# Designing a minibinder against an ArsR/SmtB family metalloregulator

The target was a metalloregulator of the ArsR/SmtB transcription factor family from Thermodesulfobacteriaceae.

Target sequence: MDLIRLTKVLKALSDPTRLEIVALLSFRPHCVCELVNIIGFSQPTISRHLQVLTDAGITSFEKSKFFIIYKLSPKDEFTHKILDTLLEELKKQGLYDEIISKTTPNSQFLFQSLKTNTLKEGGSA

Starting binder: SPEAERERRRELASDLAQGSMAALLSIKDFVREQAREEREEFLELVDELERLYEETGDDPDYDAFLRLHRRVKRLQRRVRRKERRLQ

A model of the two together, with the target as the first chain:
């Protein structure tokens, strides 16, 4: 790890929106669509933040057909330790719980979630 | 090249699919609770996006994703206008 790499990691974490993204991804993986909805910025803006985090070796992604799923994936031990320290502090300050309250524990089968909630009144068996 | 065009179509379809999902997520609670008139259209659009997700292989029908996205955005705008009136 050289000074340029170290600086890149620290710069990537010096933004309130990227800290929120890191907290959400530490809770579980999220698709770009979920992050757009939770955080409230445009899709290009969220994608740009995610690119900064990925370029810094903090996040990685995989594709599920047309959805891009991001997760926390620290590239090296320094990045891992920085993220742990950051997340511990967010938890101590109550900020982590506040951020996590904006999402749900499991987003698999987003289509089922959309249909089940909308049909709730007619969902009697 | 044909391969480059196919990959470009996949990237564009992905952008449209994710944008459509984000828009549907943004209105789901209001449609469920307050916008009963829009529920059938909402569910139709969810079903169509799911169909495209399930059925699309390596060469997506970009026009289908674009048409769906436009319908989703129109519904989102209408629902948000209704939400503002009811707040």
């Amino acid at each position: 790890m050289d000074l340029i790499r170290l600086t890149k990691v620290l710069k990537a974490l010096s933004d309130p929106t990227r800290l929120e993204i890191v907290a959400l991804l530490s809770f579980r993986p999220h698709c770009v669509c979920e992050l757009v909805n939770i955080i409230g910025f445009s899709q290009p803006t969220i994608s740009r933040h995610l690119q900064v985090l990925t370029d810094a070796g903090i996040t990685s992604f995989e594709k599920s057909k047309f959805f891009i799923i991001y997760k926390l994936s620290p590239k090296d031990e320094f990045t891992h330790k920085i993220l742990d320290t950051l997340l511990e502090e967010l938890k101590k300050q109550g900020l982590y719980d506040e951020i996590i309250s904006k999402t749900t524990p499991n987003s698999q089968f987003l289509f089922q979630s959309l249909k089940t909630n909308t049909l709730k009144e007619g969902g009697s068996a | 090249s044909p391969e480059a065009e196919r990959e470009r179509r996949r990237e564009l379809a992905s952008d449209l699919a994710q944008g459509s999902m984000a828009a549907l997520l943004s209105i789901k609670d209001f449609v469920r609770e307050q916008a009963r008139e829009e529920r059938e259209e909402f569910l139709e659009l969810v079903d169509e996006l799911e169909r495209l997700y399930e059925e699309t292989g390596d060469d997506p029908d970009y026009d289908a994703f674009l048409r769906l996205h436009r319908r989703v955005k129109r519904l989102q705008r209408r629902v948000r206008r209704k939400e503002r009136r009811l707040q």

Nothing here was measured: the structures and outcomes are all computed predictions.

## R36→P

Versus the starting design, R36→P was predicted to be the weaker binder. R36, in the binder's second helix, had formed a salt bridge with target E121, whereas proline made no lasting contact. Losing the charge pair may have mattered, as may placing a residue without a backbone NH in a helix. The starting sequence remained the working design.

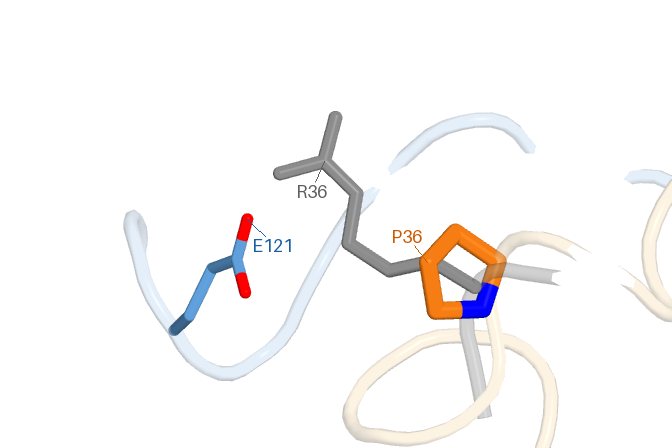
R36→P beside target E121, with the old side chain in gray, the new one in orange and target residues in blue. Each close-up shows one of several predicted models, with close polar atoms joined by dashes; the text follows the consensus of the predictions, so the two can differ.

## L25→V

Against the working design, L25→V lost heavily on predicted affinity. The leucine, in binder helix 1, had rested against target E34, N37 and L114; with valine, the model could not place the binder reliably. Valine is shorter, branches close to the backbone and is less comfortable in a helix, so it probably could not fill the same space. Leucine stayed.

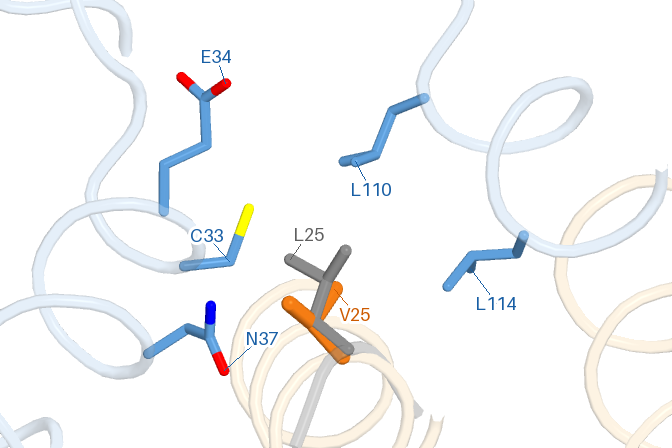
L25→V with target C33, E34, N37, L110 and L114.

## A13→V/Q18→L/R32→V/L49→R

With A13→V/Q18→L/R32→V/L49→R, the predicted advantage lay firmly with the working design, and no trustworthy complex emerged. Binder Q18 had lain against target V32, F67 and I68 and hydrogen-bonded to the I68 backbone, which a leucine side chain cannot do. Arginine put a charge where binder L49 had met target F111, while the valines replaced residues touching target F66 and N117. The blame could not be divided, and all were dropped.

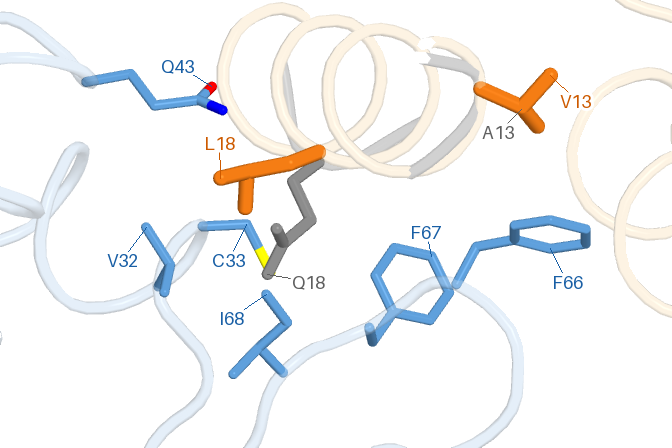
Q18→L and A13→V, laid onto the earlier design's pose, with target V32, Q43, F66, F67 and I68.

## F65→M

F65→M was modelled as about as good a binder as the working design. In the binder's third helix, methionine leaned on target F66 just as phenylalanine had, suggesting that this contact did not need a ring. The change was not adopted.

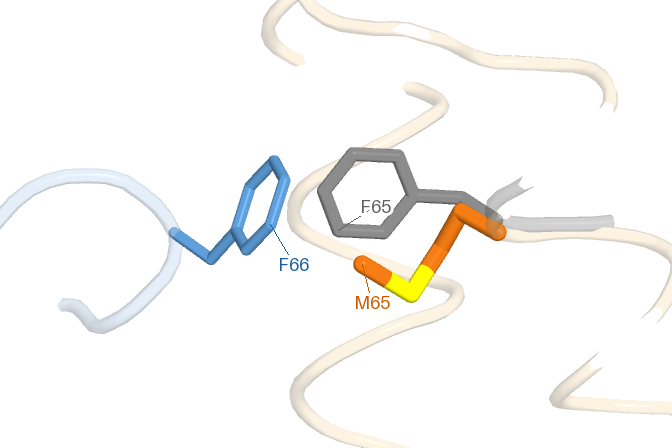
F65→M next to target F66.

## D15→K/M21→L/R32→F/E54→I

D15→K/M21→L/R32→F/E54→I lost badly on predicted affinity, leaving no dependable pose. Binder M21 had nestled among target C33, F67, L110, F111 and L114, a largely hydrophobic pocket that may suit flexible methionine better than branched leucine. That remained a guess, since the set also replaced binder R32, beside target N117, and D15 and E54, whose backbones had bonded to target Q43 and K65. None was kept.

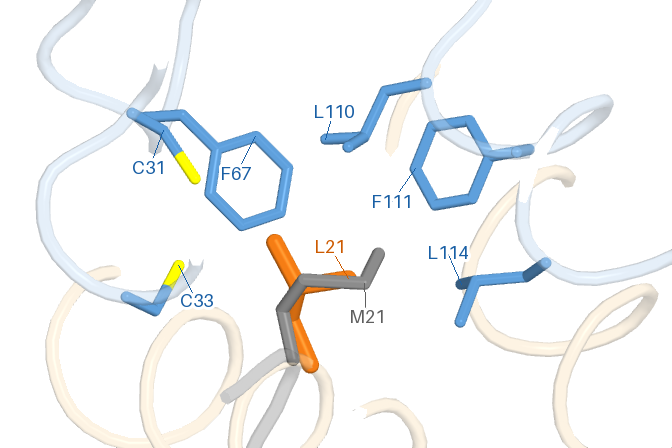
M21→L among target C33, F67, L110, F111 and L114.

## G57→P

Between G57→P and the working design, predicted binding was a tie. In the loop after binder helix 2, glycine had only grazed target F66, and proline settled against it. However, binder T56 lost its own contact with that ring, and the backbone of binder Y53 lost its bond to target K65. Gains and losses apparently cancelled, and glycine stayed.

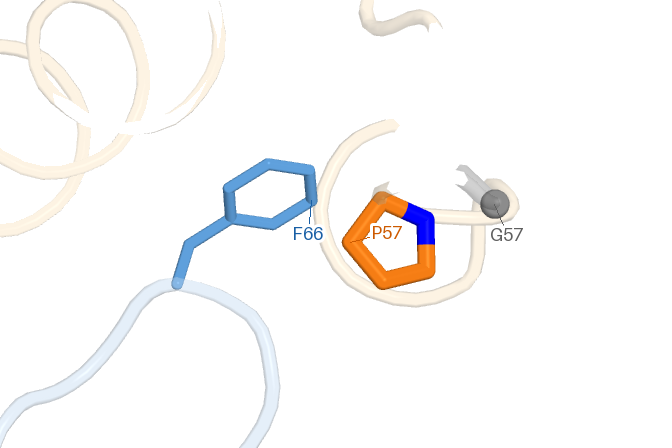
G57→P beside target F66.

## Y53→E

Versus the working design, Y53→E was predicted to be the stronger binder. The tyrosine, late in binder helix 2, had hydrogen-bonded to target S64 and, through its backbone, to K65, while touching K65, F67 and F111. Glutamate lay against target K65, F66 and F67 without those bonds, and the backbone bond from binder E54 to target K65 went too.

The contacts did not readily explain the gain. A negative charge near the target lysine may have helped, although no salt bridge appeared. The variant became the working design.

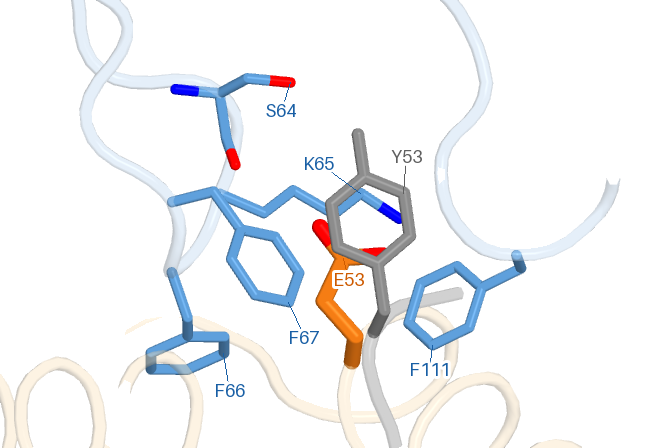
Y53→E with target S64, K65, F66, F67 and F111.

## E50→Q

Against the new working design, E50→Q tied on predicted affinity. This helix 2 residue still rested on target F111, and its salt bridge with target K115 became a hydrogen bond. The charge seemed dispensable, but the change was not taken up.

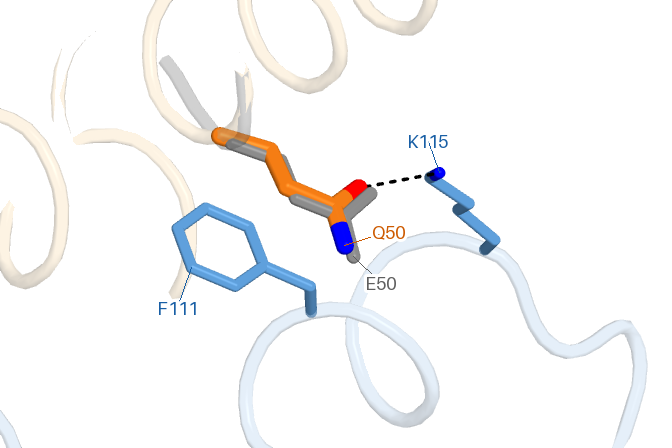
E50→Q with target F111 and K115.

## A17→D/L25→M/R32→T/P60→K

For A17→D/L25→M/R32→T/P60→K, predicted binding strongly favored the working design. The binder shifted, and its M25 met target F67, I69 and L114, away from the leucine's partners E34 and N37. Threonine at binder 32 gained a hydrogen bond to target T118 but lacked the arginine's salt bridge with E121.

Neither binder D17 nor K60 held a contact, and binder A13 and S14 let go of target F66. Placing charges near that aromatic ring may have helped dislodge the binder. The set was discarded.

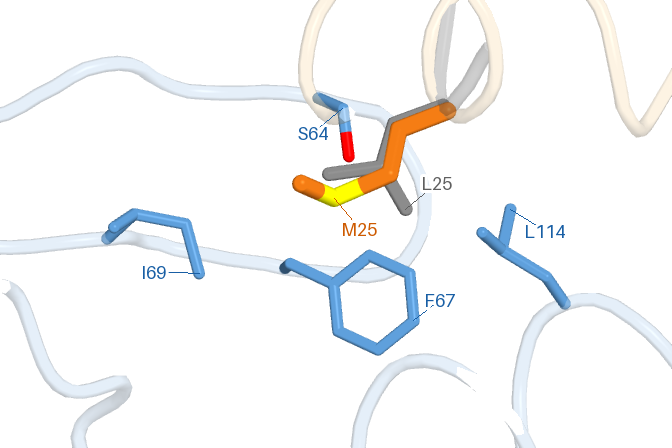
L25→M, with the old binder laid onto the new pose, near target S64, F67, I69 and L114.

## A17→V/L25→V/E33→R/E54→R

A17→V/L25→V/E33→R/E54→R was predicted to be a much weaker binder than the working design. Binder V17 made fuller contact with target F66 and F67, and R33 removed a like-charge pairing with target E121, while position 54 still only brushed target K65. But binder V25 scarcely reached target V36, N37 and L114, and binder Q18 lost its hold on target V32, F67 and the I68 backbone. Given its earlier result alone, L25→V was the leading suspect. Nothing was carried forward.

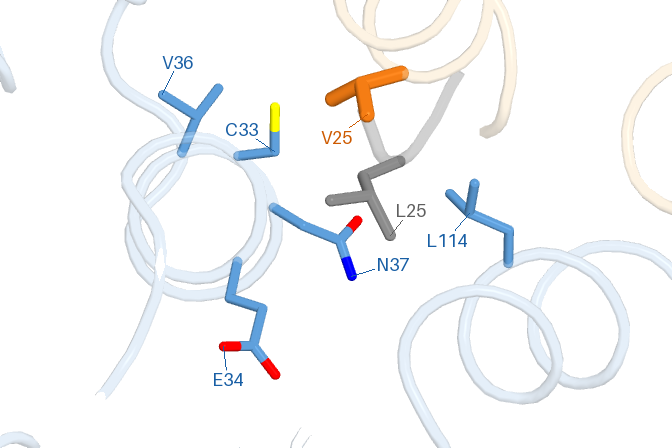
L25→V with target C33, E34, V36, N37 and L114.

## L25→V with E53 in place

L25→V alone again lost by a wide margin on predicted affinity. The leucine's contacts with target E34, N37 and L114 gave way to a complex too uncertain to interpret. Glutamate at binder 53 had evidently not made up for the shorter side chain, and L25 was retained.

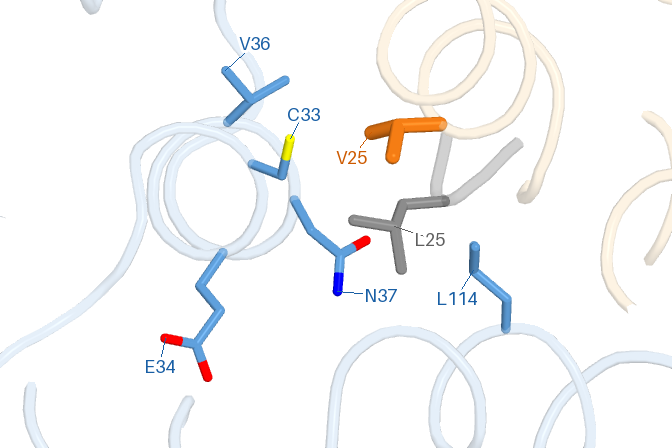
L25→V near target C33, E34, V36, N37 and L114.

## Q18→N/I27→M/L43→Q/E53→Y

With Q18→N/I27→M/L43→Q/E53→Y, the working design held a large predicted advantage. Asparagine at binder 18, one carbon shorter than glutamine, bonded to the backbone of target F66 instead of I68 and no longer reached V32. Binder Q43 traded the leucine's contacts with target K115 and T118 for T116, and position 27 stayed off the interface.

Binder Y53 recovered its bonds to target S64 and K65, but this undid a favorable change, so the loss could not be pinned on Q18→N alone. The set was dropped.

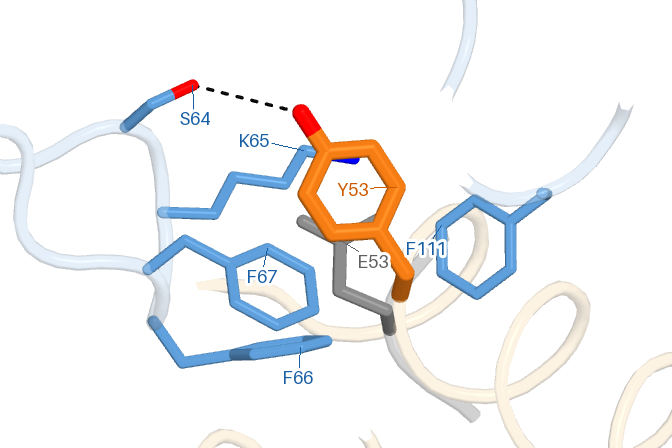
E53→Y with target S64, K65, F66, F67 and F111.

## D15→N/R32→N/L49→F/E50→Q

Versus the working design, D15→N/R32→N/L49→F/E50→Q was predicted to bind more tightly. Binder F49 spanned target F67 and F111, where leucine had reached only F111, and an extra ring plausibly suited that aromatic patch. Binder N32 exchanged the arginine's contacts with target N117, T118 and E121 for a hydrogen bond to the L114 backbone.

The backbone of binder N15 bonded to target Q43, which the aspartate had hardly touched. Binder Q50 stayed on target F111 without the K115 salt bridge. E50→Q had been neutral alone, but no single change could be credited, and all four entered the working design.

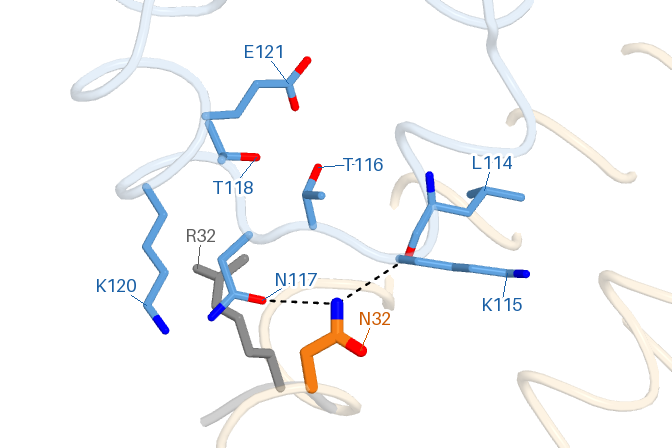
R32→N with target L114, T116, N117, T118 and E121.

## F65→L

Against this working design, F65→L drew level on predicted affinity. Leucine still touched target F66; binder A13, S14 and P60 lost their packing against that ring, while binder E53 gained it. As with methionine, another sizeable hydrophobic residue seemed to suffice. Phenylalanine stayed.

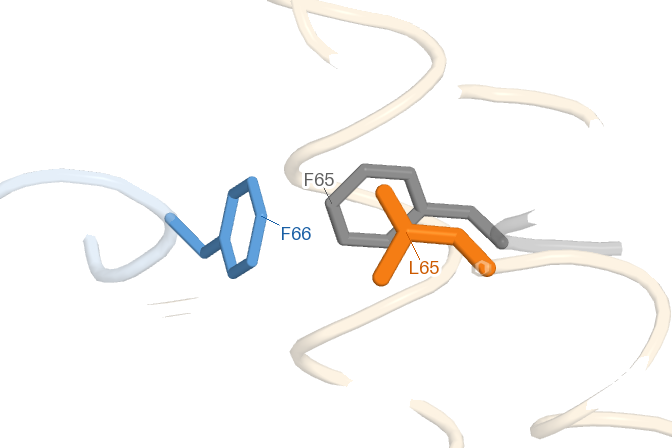
F65→L against target F66.

## Q18→N/K28→R/D29→R/Q50→E

For Q18→N/K28→R/D29→R/Q50→E, the predicted advantage went decisively to the working design. Binder N18 again bonded to the backbone of target F66, giving up V32 and I68. Binder R28 turned to target S113, abandoning the lysine's bonds to T116, T118 and E121.

Binder D29 had hydrogen-bonded to target T118, whereas arginine sat close to the like charge of target K120. Restoring the salt bridge between binder E50 and target K115 did not rescue the design. Both the shorter amide and the charge repulsion were plausible causes, and the set was left behind.

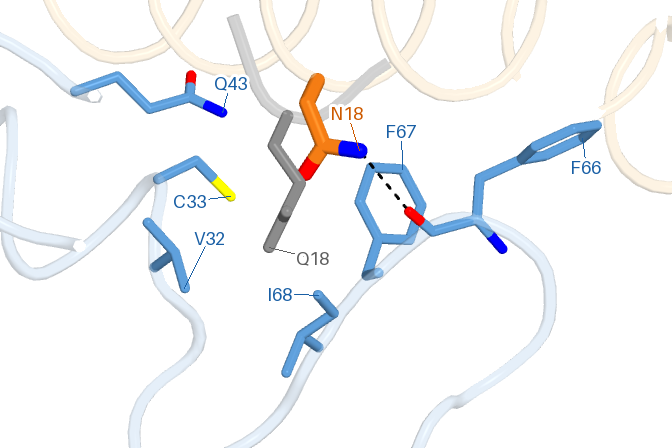
Q18→N with target V32, Q43, F66, F67 and I68.

## A22→T

A22→T was modelled as a weaker binder than the working design. Alanine, in binder helix 1, had fitted against target C33 and V36. Threonine lost both contacts, though its backbone bonded to target N37. Nearby, binder Q18 lost target V32 and its bond to the I68 backbone, and binder N15 lost target Q43. The branched side chain was probably too bulky for so close an approach, and alanine was kept.

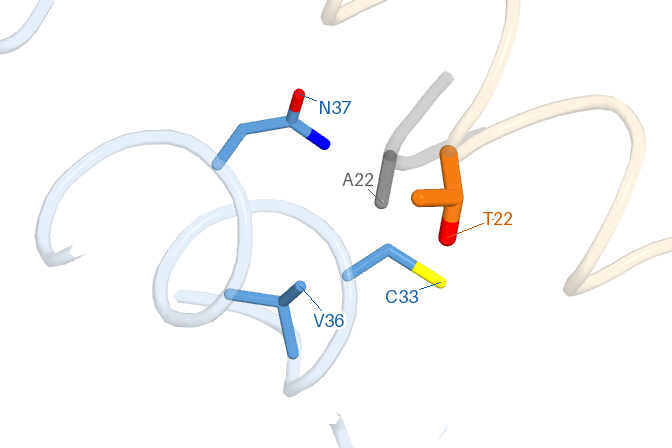
A22→T with target C33, V36 and N37.

## R10→N/K28→M/N32→R/T56→S

R10→N/K28→M/N32→R/T56→S tied with the working design on predicted affinity. Binder M28 kept its contact with target L114 but shed the lysine's polar bonds, and R32 lost the asparagine's bond to the L114 backbone. Binder N10 bonded to target K63 instead of the K65 backbone, S56 behaved like the threonine, and Q50 gained a bond to target K115. The polar contacts at this rim seemed negotiable, although offsetting effects were possible. The working design stood.

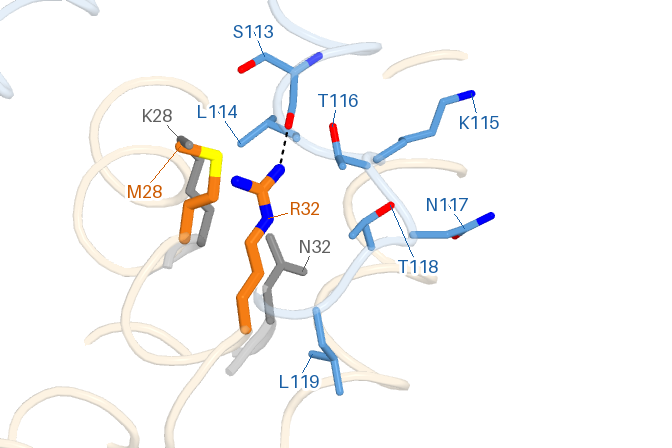
K28→M and N32→R with target S113, L114, T116, T118 and L119.

## L24→K

With L24→K, predicted binding favored the working design. Lysine at this helix 1 position still touched target L114, as leucine had, but binder F49 lost target F67 and F111, and binder E53 moved from target K65 to F66. A charge at the edge of the hydrophobic cluster may have unsettled the neighboring helix. Leucine remained.

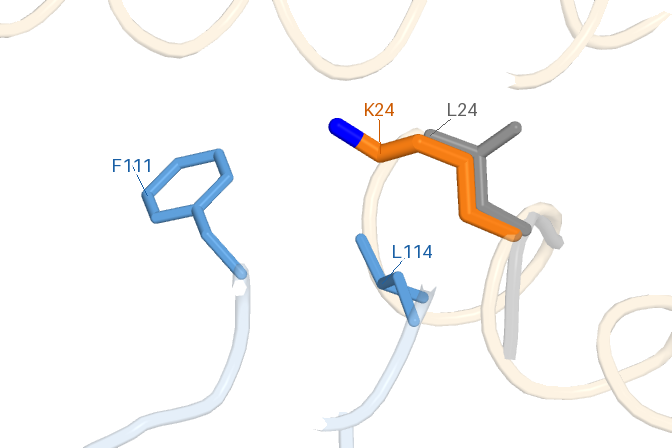
L24→K near target F111 and L114.

## The final design

The best design overall carried D15→N/R32→N/L49→F/E50→Q/Y53→E. It had a confidently modelled interface and was predicted to bind far better than the starting design.

Final binder: SPEAERERRRELASNLAQGSMAALLSIKDFVNEQAREEREEFLELVDEFQRLEEETGDDPDYDAFLRLHRRVKRLQRRVRRKERRLQ

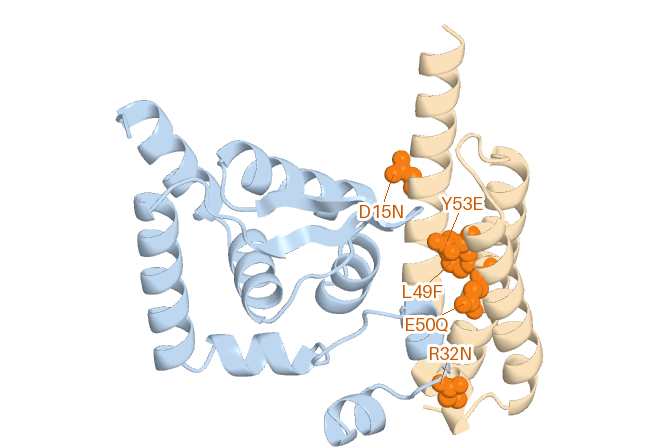
The whole final complex, with the target in pale blue, the binder in pale orange and side chains that differ from the start as orange spheres.

## What this target wants from a binder

The predictions favored a closely fitted hydrophobic center on binder helix 1. The firmest evidence was for leucine over valine at 25, against target E34, N37 and L114; small alanine over threonine at 22, against target C33 and V36; and leucine over lysine at 24, beside target L114. Binder M21 filled the neighboring pocket, and Q18 reached the backbone of target I68. Both looked worth preserving, although they were only replaced alongside other changes.

On binder helix 2, the predictions preferred glutamate to tyrosine at 53, near target K65. Phenylalanine at 49, bridging target F67 and F111, came with a favorable set that also put neutral amides at binder 15, 32 and 50. There was more latitude at the edges: binder 50 accepted glutamate or glutamine, and binder 65 could cover target F66 with phenylalanine, methionine or leucine.

The models argued against β-branched residues at binder 22 and 25, lysine at 24 and proline at 36. Less certainly, they disfavored shortening binder Q18, putting charges against the target's aromatic patch, and facing target K120 with another positive residue.